Binder edits against a SnoaL-like domain-containing protein

The target is a SnoaL-like domain-containing protein from the Terrabacteria group.

Target sequence: MTLSYAAGHDLLDALVEARMRYDGDAFTALFAEEAQVSLDPFTAPLTGHNALRAYLLEAAEAERHYDLAVERHWVSGDTVLAAWHASWTRRTDESKVRQAGFLAAEVGGDGRIVRLRLWTVTREPLAG

Starting binder: MSKKMSKEELKDFIKFALEFQERQSEEIYELYGDDPEKFKKAQDYADKIIKYLIEDLKGKLEEL

Structures and binding changes alike are a computational model's predictions, not laboratory observations.

The first mutant carries Y32R. Y32 sits near the end of the binder's first helix, where its side chain hydrogen-bonds to the backbone of the target's E124. Binding to the target is examined for the Y32R variant, and the predicted result is a large loss relative to the running best. The template stays as it was. The model no longer places R32 reliably against the target, so there are no new contacts to read. A likely reason is charge: the arginine arrives close to the target's own R123.

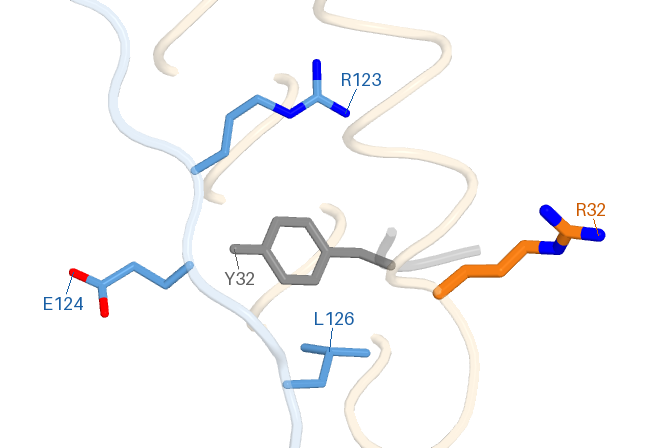
Close-up of Y32R, with the old side chain in gray, the new one in orange and the target's R123, E124 and L126 in blue. Dashes in these pictures mark polar contacts in a single prediction; the text counts only contacts that most of the models share.

The next mutant combines E9S and L61Y. E9, early in the first helix, rests against the target's V75. L61, near the end of the second helix, has no steady contact with the target. The model says the pair strengthens the interface with the target, and both edits enter the template. S9 now lies against W74, and its side chain hydrogen-bonds to the backbone of V75. Y61 still has no steady contact. Elsewhere, the binder's F13 reaches A82 and its K60 hydrogen-bonds to T79. A small, uncharged polar side chain probably suits this stretch of strand better than an acid resting on a valine, though the two edits are not tested apart.

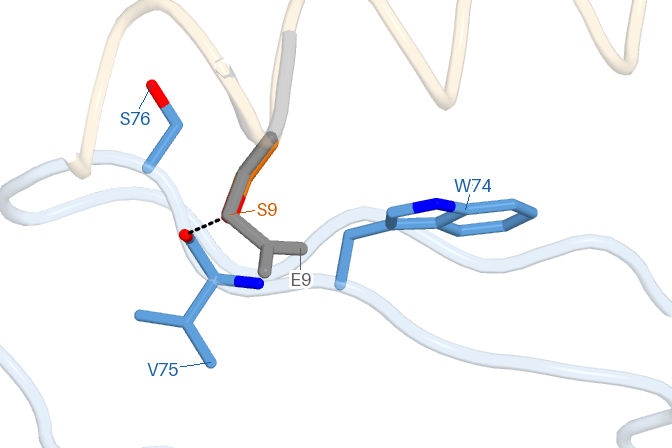
Close-up of E9S, with the target's W74, V75 and S76 drawn.

F16V follows. F16 is in the middle of the first helix and lies across four target residues: R72, W74, A83 and F102. The F16V variant is predicted to bind the target better, and V16 is carried forward. The valine keeps W74 and F102 but gives up R72 and A83. Since contacts are lost while predicted binding improves, the likely reason is size: a smaller hydrophobic side chain may fit between the two aromatics with less crowding.

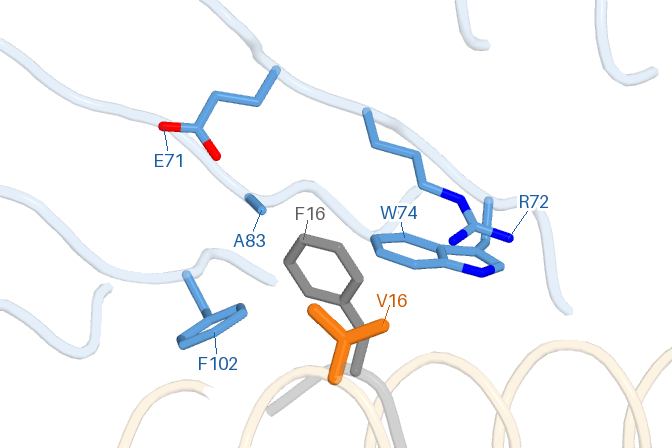
Close-up of F16V, with the target's E71, R72, W74, A83 and F102 drawn.

The next mutant pairs I49L with Y52N, both on the second helix. I49 touches the target's P41, F42, W119 and V121, and Y52 lies on P41 and F42. For binding to the target, the pair is predicted to be beneficial, and both edits join the template. L49 holds P41 and W119 and picks up T120, while losing F42 and V121. N52 keeps P41 and F42 and adds a hydrogen bond to W119. The binder's L10 also comes to rest on S76. The asparagine's polar amide, able to bond where the helix passes W119, may be part of the gain, but neither edit is isolated.

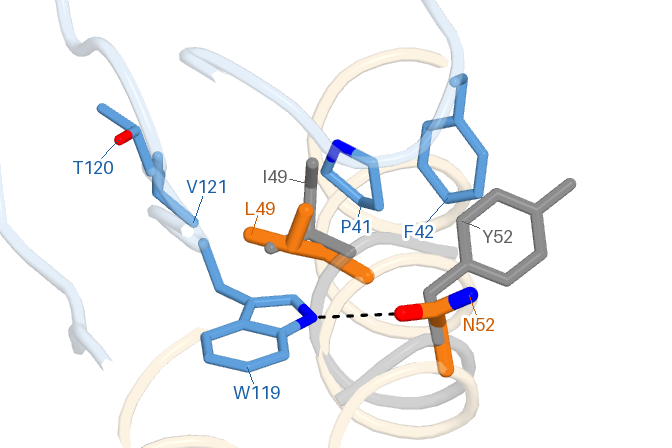
Close-up of I49L and Y52N, with the target's P41, F42, W119, T120 and V121 drawn.

K60I changes a residue near the end of the second helix. K60 has only a light contact with the target's T79. Binding to the target is examined for the K60I variant, and the predicted result is a large loss relative to the running best. K60 stays in the template. I60 makes only a light contact with S76, and the binder's first residues rearrange. K3 pairs backbone to backbone with G77, and M5 lies on W74 and bonds through its backbone to S76, while S6 loses all its contacts with S76 and G77. These changes don't account for so large a drop.

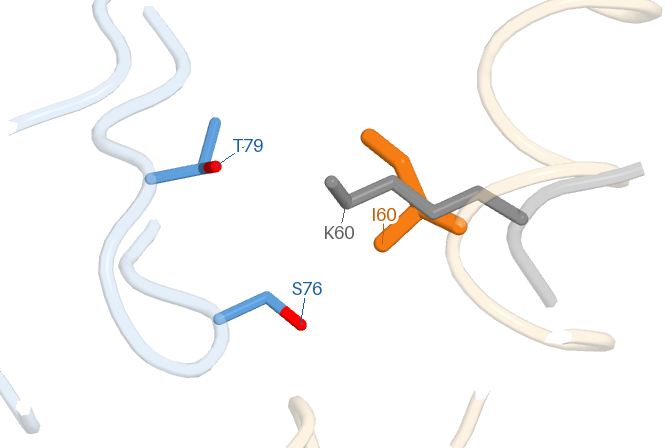
Close-up of K60I, with the target's S76 and T79 drawn.

S6L comes next, in the loop ahead of the first helix. S6 rests on the target's S76, bonds to it through its backbone, and uses its side chain to hydrogen-bond to the backbone of G77. The model says S6L leaves the interface with the target intact, with binding about equal, so the template keeps S6. L6 retains the backbone hydrogen bond to S76 and now lies on both S76 and G77. Leucine cannot make the side-chain hydrogen bond, and its extra hydrophobic contact probably offsets that loss.

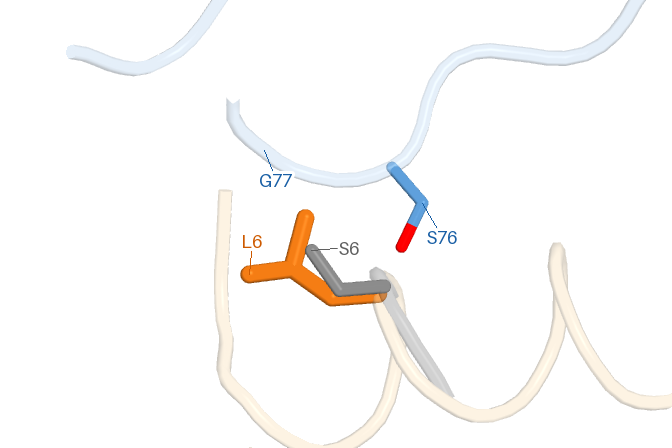
Close-up of S6L, with the target's S76 and G77 drawn.

Y29L is another edit on the first helix, at a position with no steady contact with the target. The Y29L variant is predicted to bind the target about as well, and the template is unchanged. L29 makes no steady contact either, which fits a side chain that doesn't take part in the interface.

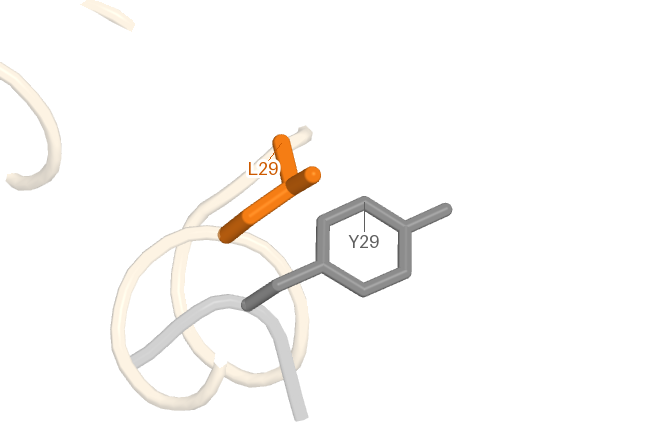
Close-up of Y29L, where no target residue is close enough to be drawn.

A four-edit mutant follows: K38I, A42E, K60I and L64Q. In the template, K38 and A42, both early in the second helix, have no steady contact with the target. K60 lightly meets T79, and L64, the last residue, lightly meets S76. For binding to the target, the set is predicted to be beneficial, and all four edits are carried forward. I38 lies on L126, E42 forms a salt bridge with R123, I60 now sits firmly on T79, and Q64 hydrogen-bonds to S76. The binder's M5 settles on W74, S76 and L81, while S6 loses its contacts with S76 and G77. Each new side chain plausibly matches its neighbor: hydrophobic on leucine, acid on arginine, polar on serine. K60I fares badly alone and well in this company, so its effect seems to depend on its surroundings, and no single edit can take the credit.

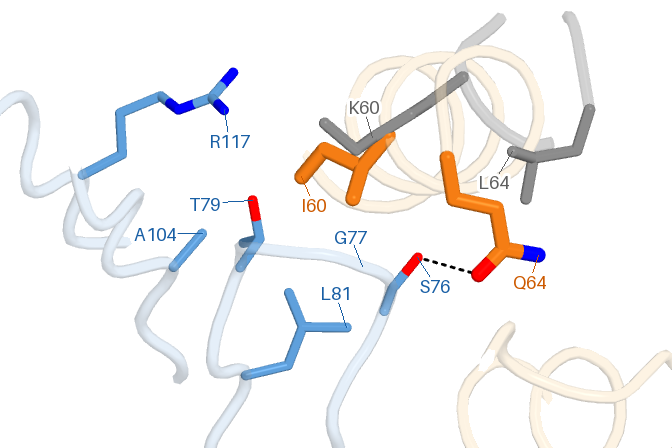
Close-up of K60I and L64Q, with the target's S76, G77, T79, L81, A104 and R117 drawn.

Y29L returns on the new template, this time with G59A. Neither Y29 nor G59, which is late in the second helix, has a steady contact with the target. Binding to the target is examined for the pair, and the predicted result is parity with the running best. The template keeps Y29 and G59. L29 and A59 remain without steady contacts, which probably explains the small effect.

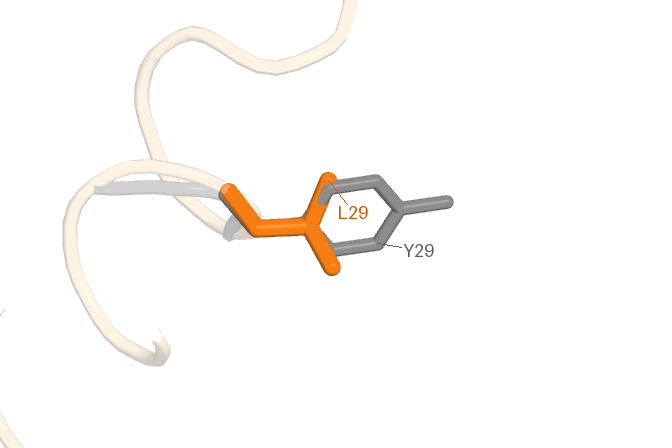
Close-up of Y29L, where no target residue is close enough to be drawn.

The next mutant joins M1Q to S6L. In the current template neither M1 nor S6 has a steady contact with the target. The model says the pair weakens the interface with the target, and neither edit is kept. Q1 only lightly meets T2. L6 bonds through its backbone to S76 and lies on S76 and G77, S9 regains W74 and the backbone of V75, and L10 regains S76. In exchange, M5 lets go of W74, S76 and L81. Losing that hydrophobic anchor may outweigh the gains, though the two edits are not separated here.

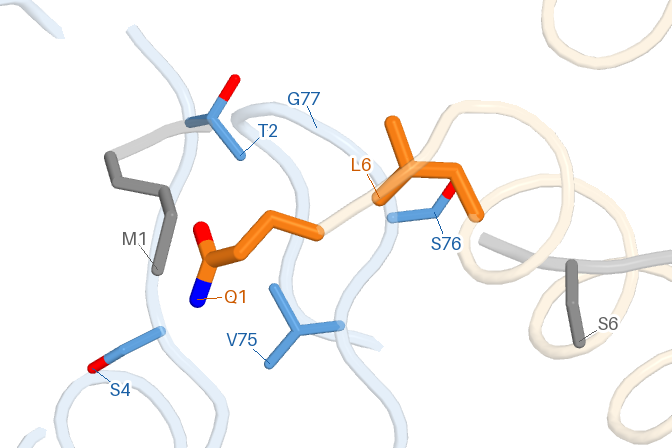
Close-up of S6L and M1Q, with the target's T2, S4, V75, S76 and G77 drawn.

Four edits come together next: S9R, L31I, E42Q and Y61R. S9 lightly meets the target's W74, L31 lies on R123, E42 holds its salt bridge with R123, and Y61 lightly meets S76. The four-edit variant is predicted to bind the target far worse, and the template stands. R9 still meets W74 only lightly, I31 stays on R123, Q42 has just a light contact with T122 and R123, and R61 has no steady contact. The binder's E27 also loses a salt bridge with R98, I60 loses T79 and Q64 loses S76, while M5 gains a backbone hydrogen bond to S76. The likely reason is charge: the set removes an acid and adds two arginines facing a surface that already has several. Which edit costs most is unknown.

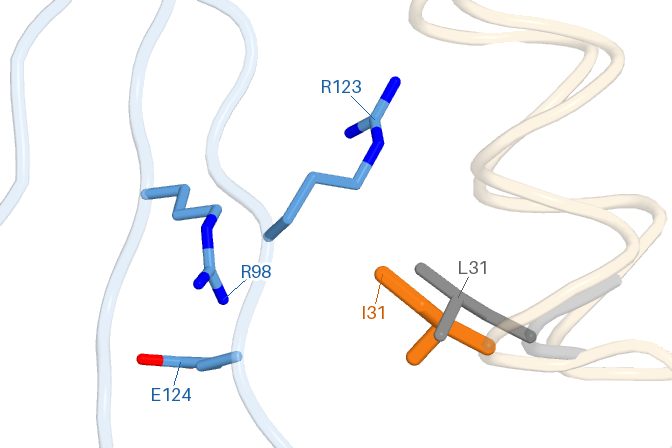
Close-up of L31I, with the target's R98, R123 and E124 drawn.

D56A and E62D are tried together, both on the second helix. D56 forms a salt bridge with the target's R117 and lies on W119, while E62 has no steady contact. For binding to the target, the pair is predicted to be inconsequential, and the template keeps D56 and E62. A56 stays on W119 without the salt bridge, D62 makes no steady contact, and the binder's L57 loses L81. The contacts alone would suggest a loss, so the salt bridge to R117 may contribute little overall.

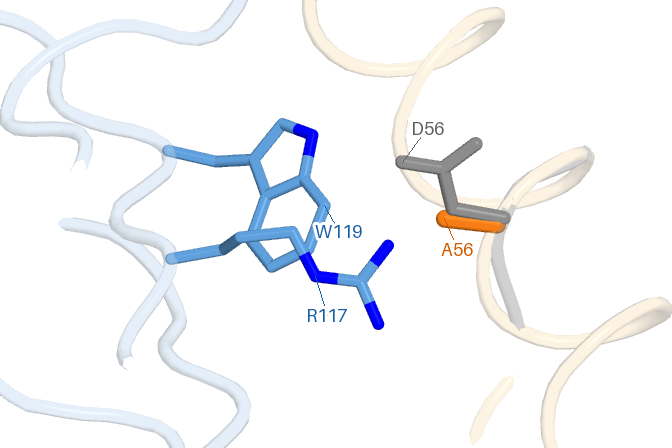
Close-up of D56A, with the target's R117 and W119 drawn.

L57V trims a second-helix leucine that rests on the target's L81. Binding to the target is examined for the L57V variant, and the predicted result is parity with the running best, so L57 remains. V57 still rests on L81. Nearby, K3 pairs with the backbone of G77, M5 gains a backbone hydrogen bond to S76 but leaves W74 and L81, and V16 reaches R72. A shorter hydrophobic side chain is probably enough to cover L81.

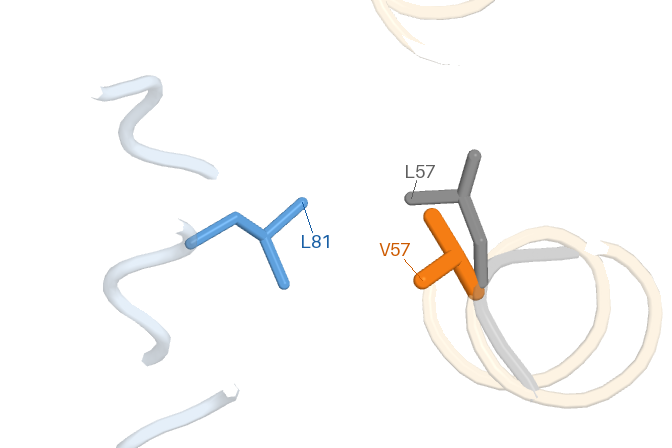
Close-up of L57V, with the target's L81 drawn.

The next mutant carries V16I, E27D, Y45S and L49Y. V16 lies on the target's W74 and F102, and E27 forms a salt bridge with R98. Y45 hydrogen-bonds to D40 and rests on F42, and L49 covers P41, W119 and T120. The model says the set greatly weakens the interface with the target, and none of it is carried forward. The binder is no longer placed with confidence, so no new contacts can be described. All four edits alter contact residues, and a bulky tyrosine in the place of L49 may be hard to fit, but the cause can't be assigned to one of them.

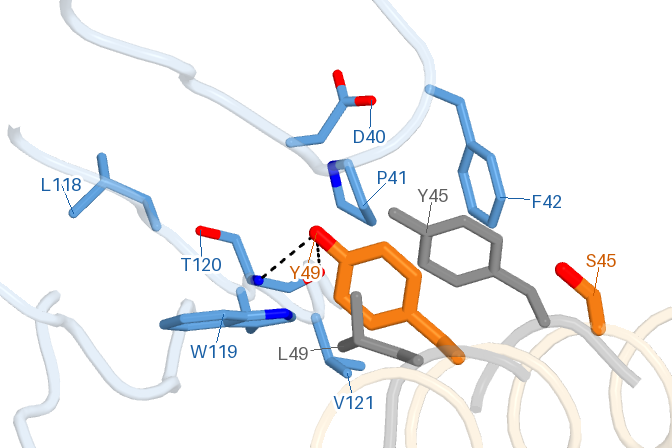
Close-up of L49Y and Y45S, with the target's D40, P41, F42, L118, W119, T120 and V121 drawn.

L49M and L53I alter two second-helix leucines. L49 covers the target's P41, W119 and T120, and L53 lies on F102 and W119. The double variant is predicted to bind the target far worse, and both leucines stay. M49 keeps W119 and T120 and gains V121 but loses P41, while I53 keeps both its partners. N52 also loses P41, and I60 loses T79. Most direct contacts survive, so they don't fully explain the size of the drop.

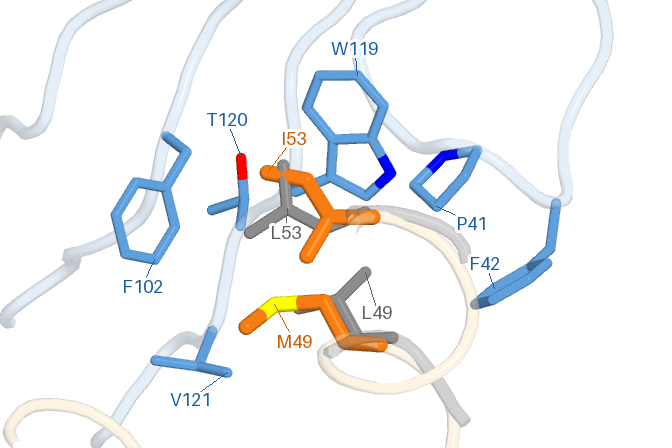
Close-up of L49M and L53I, with the target's P41, F42, F102, W119, T120 and V121 drawn.

A46L enlarges a second-helix residue that has no steady contact with the target. For binding to the target, A46L is predicted to be inconsequential, and A46 stays in the template. L46 only lightly meets V121, probably too slight a contact to matter.

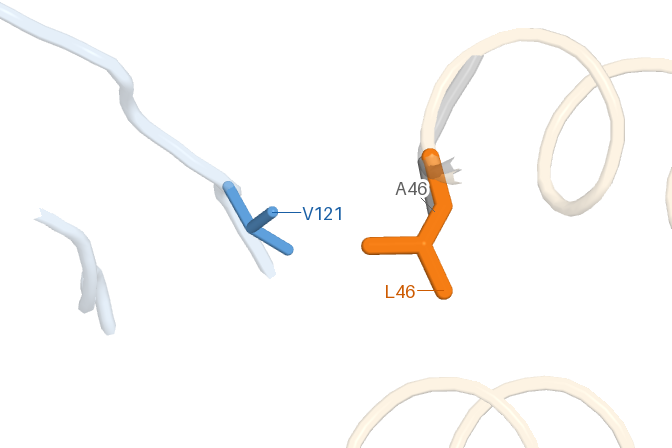
Close-up of A46L, with the target's V121 drawn.

M1Q is then paired with G59A. Neither M1 nor G59 has a steady contact with the target. Binding to the target is examined for the pair, and the predicted result is parity with the running best, so the template is unchanged. Q1 lightly meets S4, and A59 makes no steady contact, in keeping with two positions at the margin of the interface.

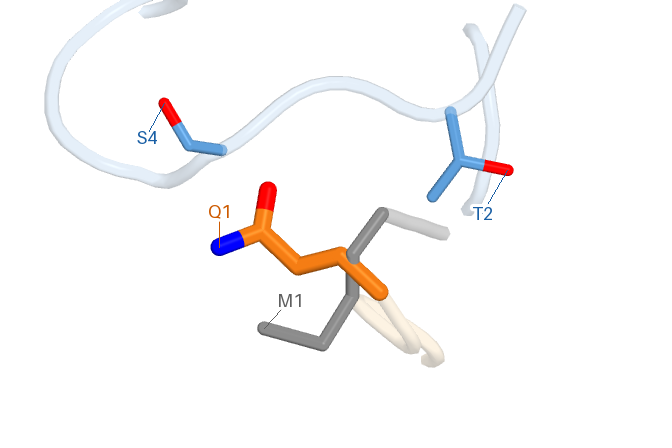
Close-up of M1Q, with the target's T2 and S4 drawn.

The best design overall is the template that gained K38I, A42E, K60I and L64Q, on top of E9S, L61Y, F16V, I49L and Y52N. It is predicted to bind far better than the starting binder.

Final design: MSKKMSKESLKDFIKVALEFQERQSEEIYELYGDDPEIFKKEQDYADKLIKNLIEDLKGIYEEQ

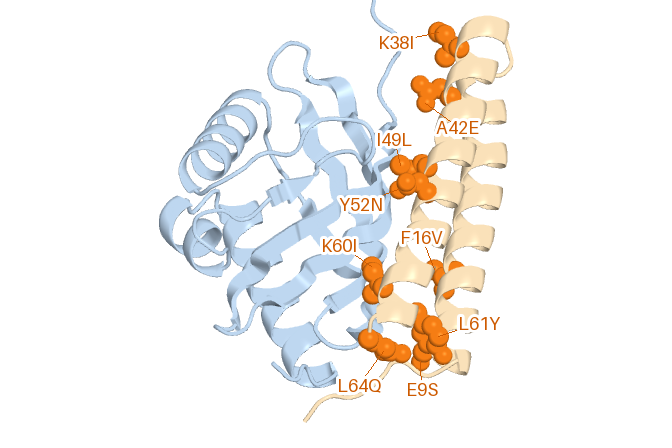
The whole final complex, with the target in pale blue, the binder in pale orange and the side chains that differ from the start as orange spheres.

The predictions favor a binder that covers the target's hydrophobic and aromatic surface with well-sized side chains. On the first helix, F13, V16 and F20 lie on W74 and F102, among others. At 16, valine is favored over phenylalanine, so bulk is not a virtue in itself. On the second helix, L49 and L53 cover P41, F102 and W119. The sets that alter 49 to tyrosine, or 49 and 53 to methionine and isoleucine, do much worse, so leucine looks the safer choice at both. At 57, leucine and valine serve equally well.

Around this core the target shows arginines, and acids suit them: D12 meets R72, E27 meets R98 and E42 meets R123. These pairings are worth keeping, though none is tested alone. D56 with R117 looks dispensable. Added arginines are best avoided, clearly at 32 and, less certainly, at 9 and 61. Polar side chains are useful where they find a partner, as S9, N52 and Q64 do in the models, but each arrived alongside other edits.

The loop before the first helix calls for care. M5 appears to be a useful anchor on W74, S76 and L81, and S6L, harmless on an earlier template, coincides with its loss on a later one. Isoleucine at 60 is favored only together with the edits at 38, 42 and 64. Positions 29, 46 and 59 tolerate the changes tried and offer little to gain.